The target is a Peptidase S24-like protein from Pseudonocardiaceae.

Target sequence: MKSLGRWPWRRLLVRGPSMVPTLRDRDVVLLRLRGSVRQGDVALVRWAQRPGQLSVKRALRRDGDGWHVEGDNAFGSTDSRELGPAEVLGVIRWRLWPKPGRLR

Starting minibinder sequence: NELVEVDGFTVEDLGEYGETEETELRGRRIVRLSAAIARDMKAVAAANGSITEAEARAIFDRNTAGIDESDPKGRKMKRGLYGVMEHYLQQLNQ

This is the structural model for those sequences.
Amino acid sequence: MKSLGRWPWRRLLVRGPSMVPTLRDRDVVLLRLRGSVRQGDVALVRWAQRPGQLSVKRALRRDGDGWHVEGDNAFGSTDSRELGPAEVLGVIRWRLWPKPGRLR
Amino acid sequence: NELVEVDGFTVEDLGEYGETEETELRGRRIVRLSAAIARDMKAVAAANGSITEAEARAIFDRNTAGIDESDPKGRKMKRGLYGVMEHYLQQLNQ
């Protein structure tokens, strides 16, 4: 139950290299749960075939009921190129630490 | 791997979240206040070689003084910013 279910903001700790150089391991970002995702947004995503795993990727285009997403790191991302479309759970537009600022 | 840690979030918590102008304004305010807290804490750590919990708390208090705590959403904002300050304190003293 979420009596507070209309408050969409969460802190998110990024782990792993897949969004380098946009986001680096241990960046803290502001997640907006269930916000409208647009082409080019960074998003928190999940694949049905990996139901315990949450990932941060860039949403490139809609694909069925989900999105084709890719990591920004050319050398280190497992994403829709292998896993197909992902479900978007929220959008990330702002880093809070170590360098506060808008992503892109 | 690309594991992320989300504060207090599980997949089952994905209810409808409004996209009102007020919600967006509060998000931008969270960003501005987080940046101000980060800036002030970094300045103290740079000047002193470290930053104490008391100094971090003082920075938090003055940057969040304008948040209306009679509003439940104001209280949530302040609680989240407190967590942000605690995270910054950990990072600066490592």

All structures and binding outcomes described here are computed predictions, not measurements.

Gly18Glu with Gly80Met gives a far better predicted binder than the starting design. Binder position 18 keeps its backbone hydrogen bond to target Arg32, while position 80, in helix 3, trades one to target Arg11 for contact with Trp9, Arg10 and Leu30. Methionine plausibly covers a hydrophobic patch that glycine leaves bare, though the two mutations are not tested apart. Both are carried forward.

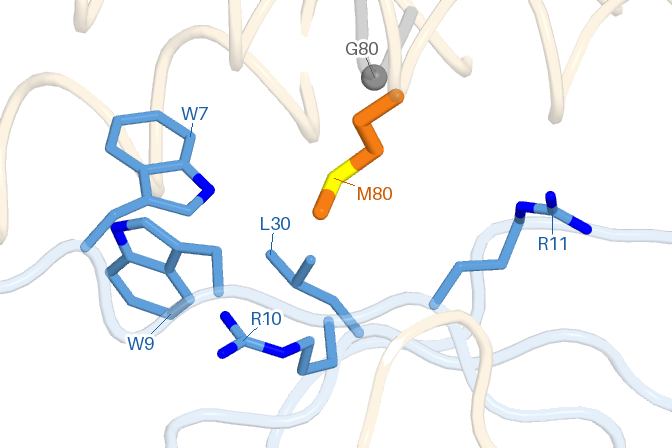
Gly80Met, with the old residue gray, the new one orange, and target residues including Trp9, Arg10 and Leu30 blue. Each close-up shows one of several predicted models, with close polar atoms joined by dashes; the text counts only contacts that most of the models share.

Met80Val with Gly83Tyr ranks lower than the best design so far. Binder Tyr83 now lies against target Arg11, but Val80 only grazes the target's Trp9 and Leu30. Valine may be too short for this patch, and it also suits a helix less well than methionine.

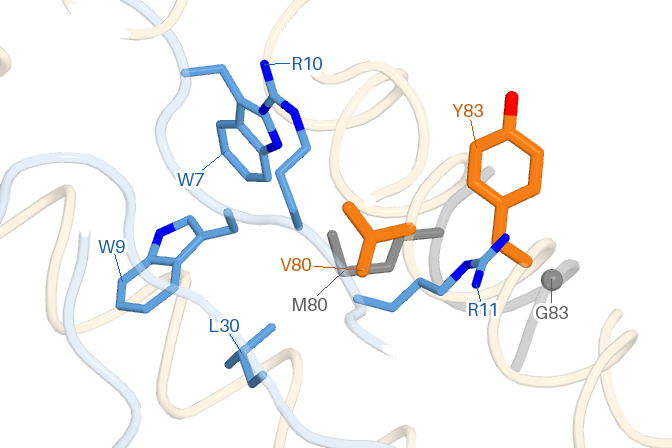
Met80Val and Gly83Tyr beside target Trp9, Arg11 and Leu30.

Tyr17Glu with Leu92Phe leaves the ranking about level and is not kept. The binder's Tyr17 spans target Arg6, Trp7, Pro8, Leu33 and Arg34, of which glutamate retains only Pro8. Binder Phe92 meets target Trp97, as leucine does. The lost contacts would suggest a penalty, so they do not explain the result.

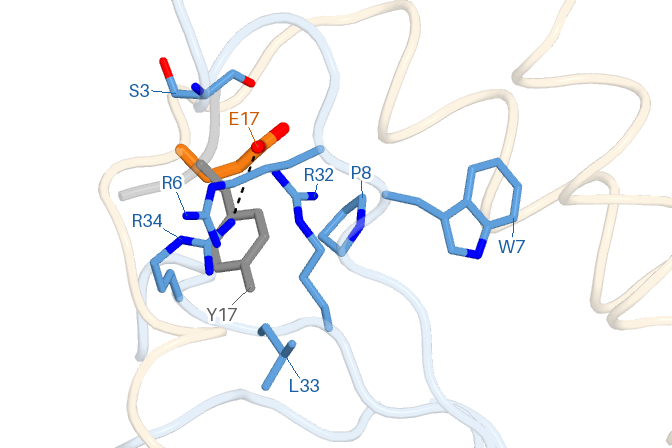
Tyr17Glu with target Arg6, Trp7, Pro8, Leu33 and Arg34.

Gly8Ser with Ser34Phe makes a poorer predicted binder. Binder Ser8 adds a backbone hydrogen bond to target Arg10, and position 34 stays against target Leu96. However, the binder's Ala38 and Lys42 lose contact with target Trp97, suggesting that the bulky ring displaces this part of helix 1.

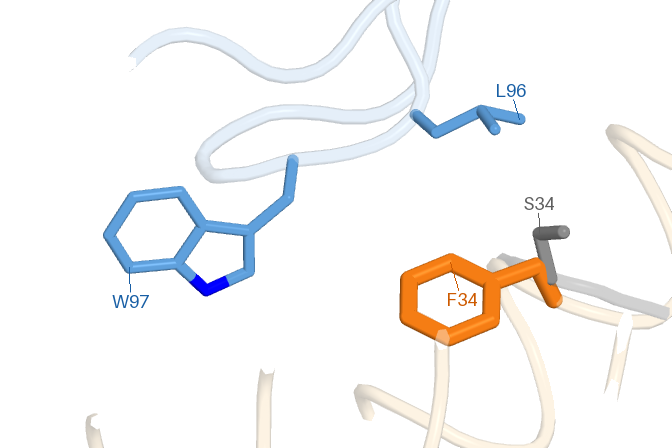
Ser34Phe beside target Leu96 and Trp97.

The variant with Leu14Gly and Tyr17Asp ranks about the same and is set aside. Binder position 14 lets go of target Arg34 and Leu89, while position 17 exchanges broad aromatic contact for salt bridges to target Arg32 and Arg34. Charge pairing may offset the lost packing.

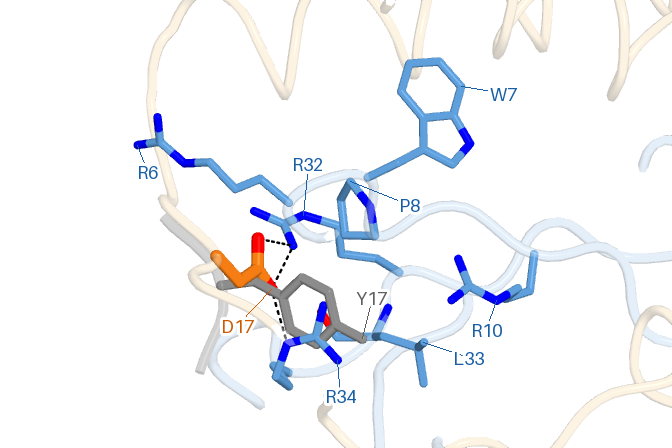
Tyr17Asp with target Arg6, Arg32 and Arg34.

With Glu12Trp and Gln91Ile, the design ranks lower. Binder position 12 gives up a backbone hydrogen bond to target Arg6 and reaches Arg46, while position 91 remains on target Trp97. Salt bridges from binder Glu2 to target Lys57 and from binder Asp13 to target Arg10 disappear, so accommodating tryptophan may disturb the binder's N-terminal segment.

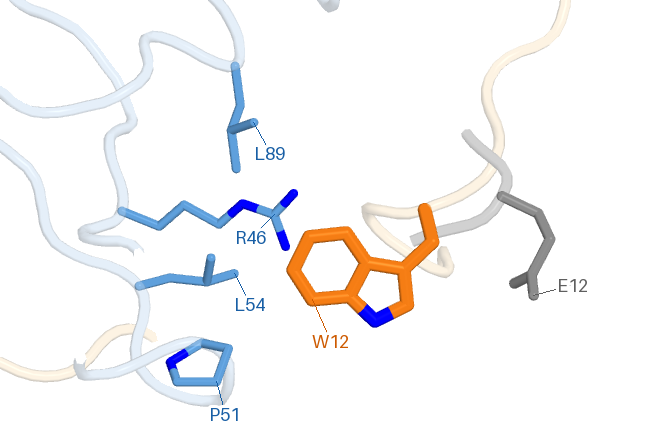
Glu12Trp near target Arg46, Leu54 and Leu89.

Arg26Asn with Lys73Arg yields a better predicted binder, and both mutations join the best design so far. Both positions still touch target Trp7, and the binder's new Arg73 also hydrogen-bonds to the backbone of target Gly5. That bond may help, as may removing a positive charge from binder position 26 near an arginine-rich target.

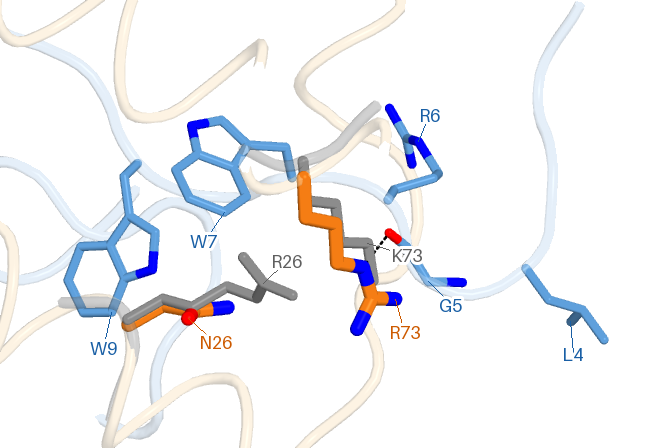
Lys73Arg and Arg26Asn around target Gly5, Trp7 and Trp9.

Asn26Glu with Lys42Arg makes little difference to the ranking and is not adopted. Binder Glu26 gains a hydrogen bond to target Trp9 as binder Thr23 loses one, perhaps an even trade. Arginine at binder position 42 reproduces lysine's contacts with target Trp97 and the Pro98 backbone.

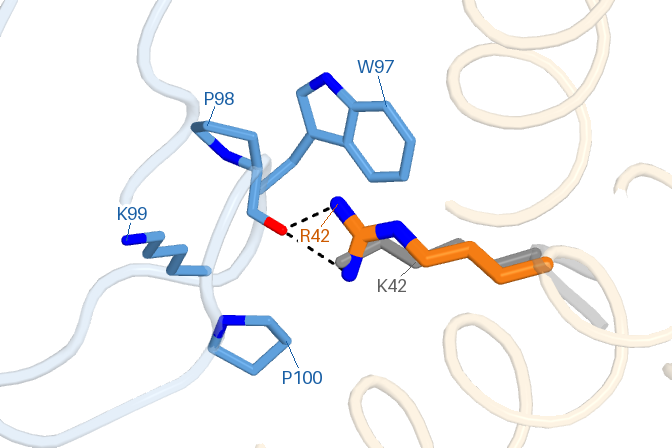
Lys42Arg beside target Trp97 and Pro98.

Combining Val4Asn with Arg73Gln produces a poorer predicted binder. The binder's Val4, in its first strand, nestles among target Leu12, Leu54, Ser55 and Val56, whereas asparagine offers only a hydrogen bond to the Leu54 backbone. Binder Gln73 keeps target Trp7 but loses Gly5. A polar amide on a hydrophobic strand surface is a likely cost, though either mutation could contribute.

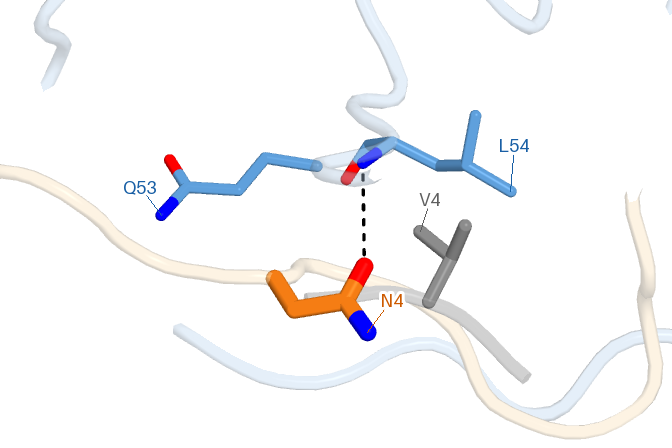
Val4Asn near target Gln53 and Leu54, with the old binder laid onto the new pose.

Lys42Arg with Arg73Gln ranks about level with the best design so far, which stands. Binder position 42 keeps its contacts, and this time Gln73 preserves the hydrogen bond to the target's Gly5 backbone. Glutamine thus appears tolerable, pointing tentatively to Val4Asn as the previous variant's problem.

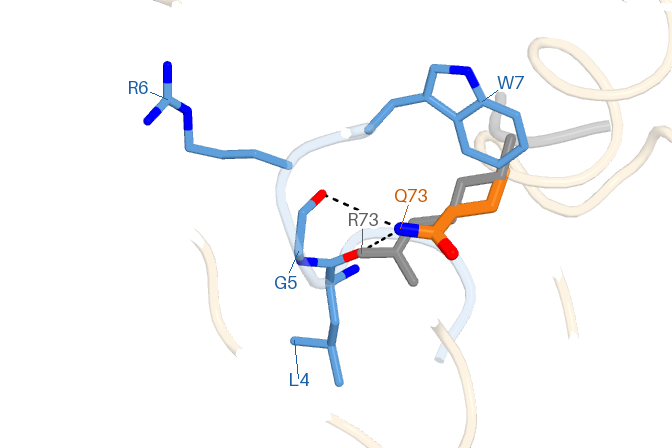
Arg73Gln beside target Gly5 and Trp7.

Asp13Trp with Gly83Glu ranks lower. Binder Trp13 reaches target Leu33, Leu44 and Leu89 but forfeits the salt bridge to Arg10. Binder Glu83 pairs with target Arg11, whose backbone hydrogen bond to binder Asp7 is lost. The new contacts seem not to repay those displaced.

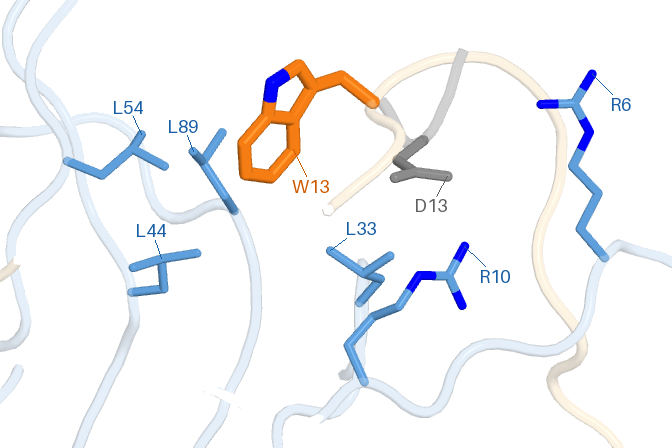
Asp13Trp among target Arg10, Leu33, Leu44 and Leu89.

Glu12Leu with Arg73His gives a comparable predicted binder and is not retained. Histidine maintains arginine's contacts with target Gly5 and Trp7. Binder position 12 swaps its backbone bond to target Arg6 for contact with Leu33, and binder Asp13 switches its salt bridge from target Arg10 to Arg6. This loop appears able to find alternative partners.

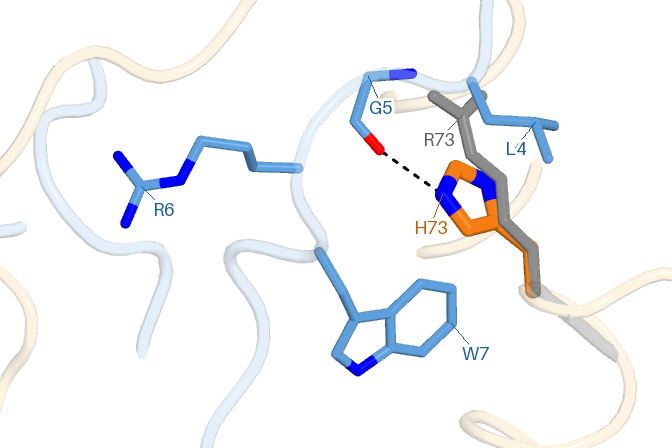
Arg73His next to target Gly5 and Trp7.

The Glu16Asn and Ile30Met variant is a poorer predicted binder. In the binder's loop, position 16 and its neighbor Tyr17 both lose hydrogen bonds to target Arg6. In helix 1, Met30 still meets target Trp7 and Trp9 but misses the target's Leu30. Branched isoleucine may fit better here, although the loop changes could equally be responsible.

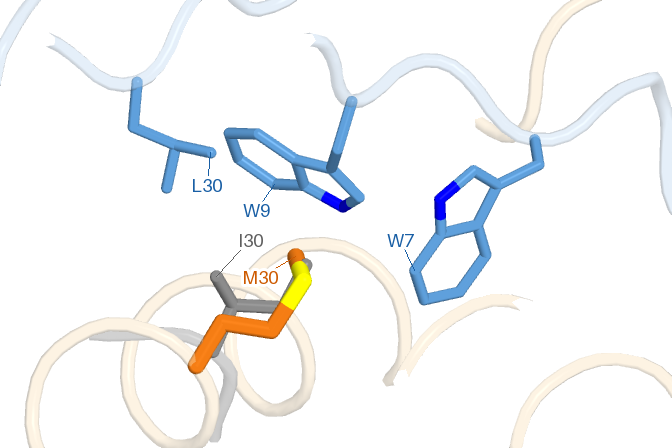
Ile30Met with target Trp7, Trp9 and Leu30.

Arg73Lys with Tyr88Ala ranks higher and becomes the best design so far. The restored lysine keeps target Trp7 but loses Gly5. Binder Ala88 still touches target Trp97, without tyrosine's hydrogen bond to the Leu96 backbone. Nearby, binder Gln91 gains a hydrogen bond to target Trp97, binder His87 gains one to the target's Arg26 backbone, and binder Ala38 reaches target Pro100. Removing the large ring may let both helices settle closer.

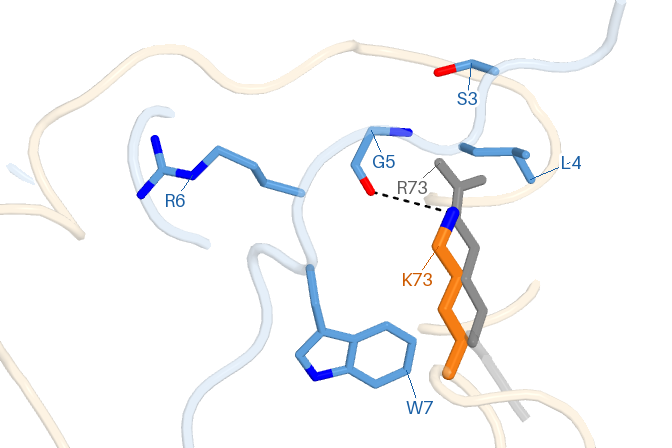
Arg73Lys alongside target Gly5, Arg6 and Trp7.

Val31Ala with His87Tyr scarcely moves the ranking, and neither is kept. Binder Ala31 still contacts target Trp94. Binder Tyr87 adds target Leu13 to its neighbors Val28 and Trp97, but the hydrogen bonds to target Arg26 and Trp97 go. Extra packing may balance these polar losses.

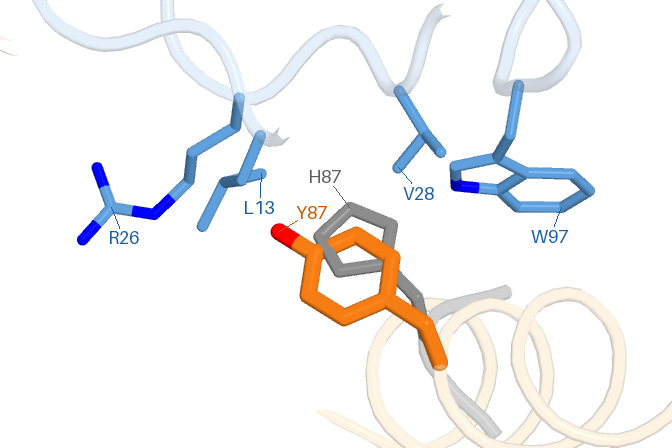
His87Tyr among target Leu13, Arg26, Val28 and Trp97.

Ser34Trp with Ala88Trp makes a far poorer predicted binder. Both rings find partners, binder Trp34 at target Leu96 and Pro100 and binder Trp88 at target Trp97. Yet the binder's Ala35 and Ala38 come away from target Pro100, and Ala38 also leaves target Trp97. The added bulk probably wedges the surfaces apart, in keeping with the earlier variants at both positions.

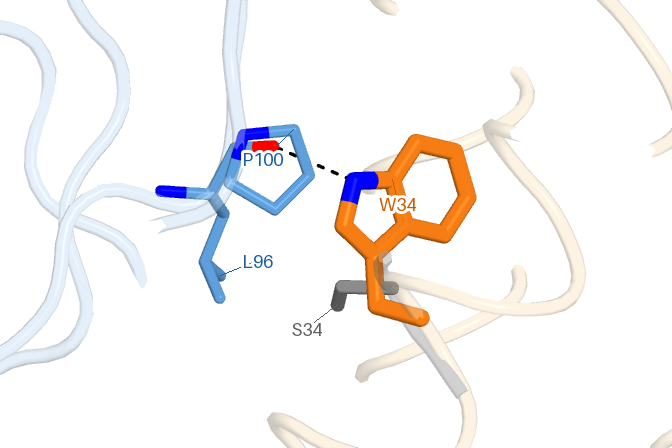
Ser34Trp beside target Leu96 and Pro100.

With Gly27Ala and Lys42Arg, the ranking is essentially unchanged, and the best design so far stays. The methyl group of binder Ala27 rests against target Trp9, while binder Thr23 loses target Pro8, possibly canceling the gain. Arginine again mimics lysine at target Trp97 and Pro98.

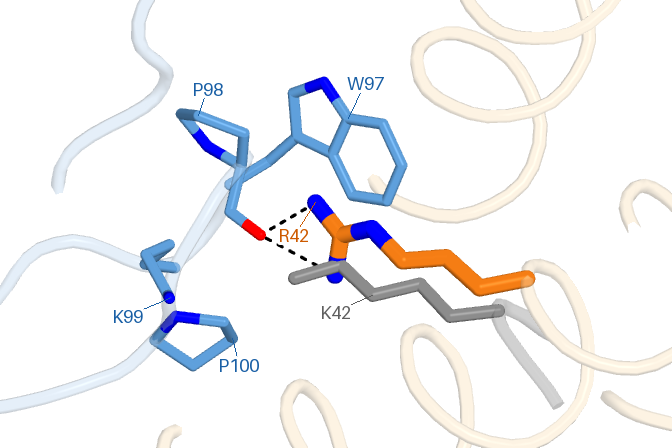
Lys42Arg with target Trp97, Pro98 and Pro100.

Glu2Arg with Glu5Arg ranks about the same and is not carried forward. Binder position 2 loses its hydrogen bond to target Ser18 and its salt bridge to Lys57. Binder Arg5 still touches target Leu13, but loses the backbone pairing and puts a like charge near target Arg15. These contacts do not explain why the ranking holds.

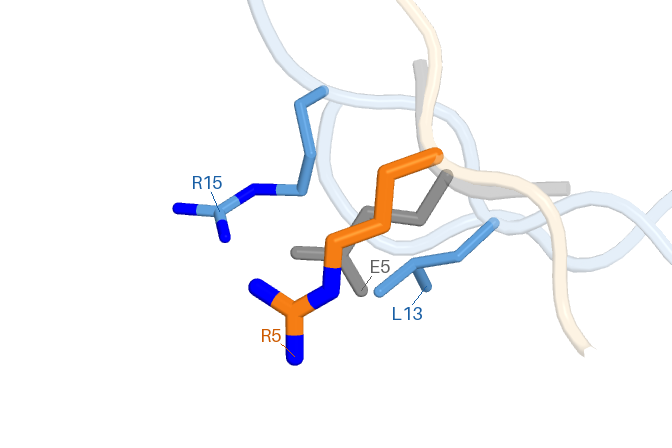
Glu5Arg beside target Leu13 and Arg15.

The best design overall carries Gly18Glu, Arg26Asn, Gly80Met and Tyr88Ala. It is a far better predicted binder than the start, and its interface is modelled with confidence.

Final sequence: NELVEVDGFTVEDLGEYEETEETELNGRRIVRLSAAIARDMKAVAAANGSITEAEARAIFDRNTAGIDESDPKGRKMKRMLYGVMEHALQQLNQ

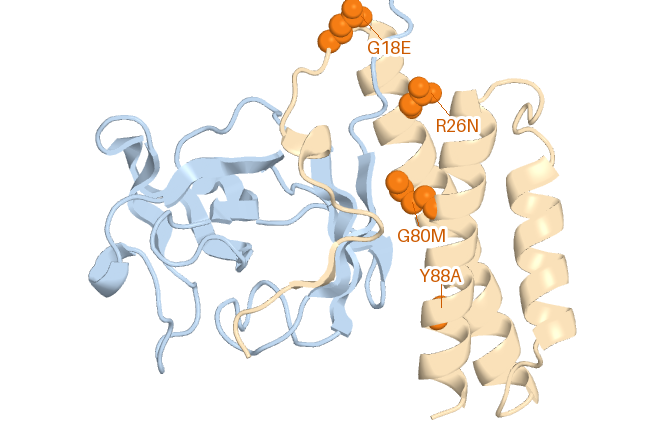
The final complex, with the target pale blue, the binder pale orange and the side chains that differ from the start as orange spheres.

The predictions favor a binder that fits closely around the target's tryptophans, although the paired mutations make each position's preference an inference. At target Trp7, Trp9 and Leu30, they favor hydrophobic side chains: a long methionine at binder position 80 and isoleucine at 30, with Asn26 alongside. At target Leu96, Trp97 and Pro100, they favor small residues, namely binder Ser34, Ala35, Ala38 and Ala88, which appear to leave room for hydrogen bonds from binder Lys42, His87 and Gln91. Along the target's strands, they favor a hydrophobic binder Val4 against target Leu12 and Leu54.

Binder position 17 accepts tyrosine or an acidic residue, 42 accepts lysine or arginine, and 73 accepts several polar side chains. The predictions chiefly disfavor large aromatics at binder positions 34 and 88, a short side chain at 80 and a polar one at 4. Tryptophan at 12 or 13 and larger residues at 83 also appear only in lower-ranked variants, where their new contacts come with the loss of existing ones.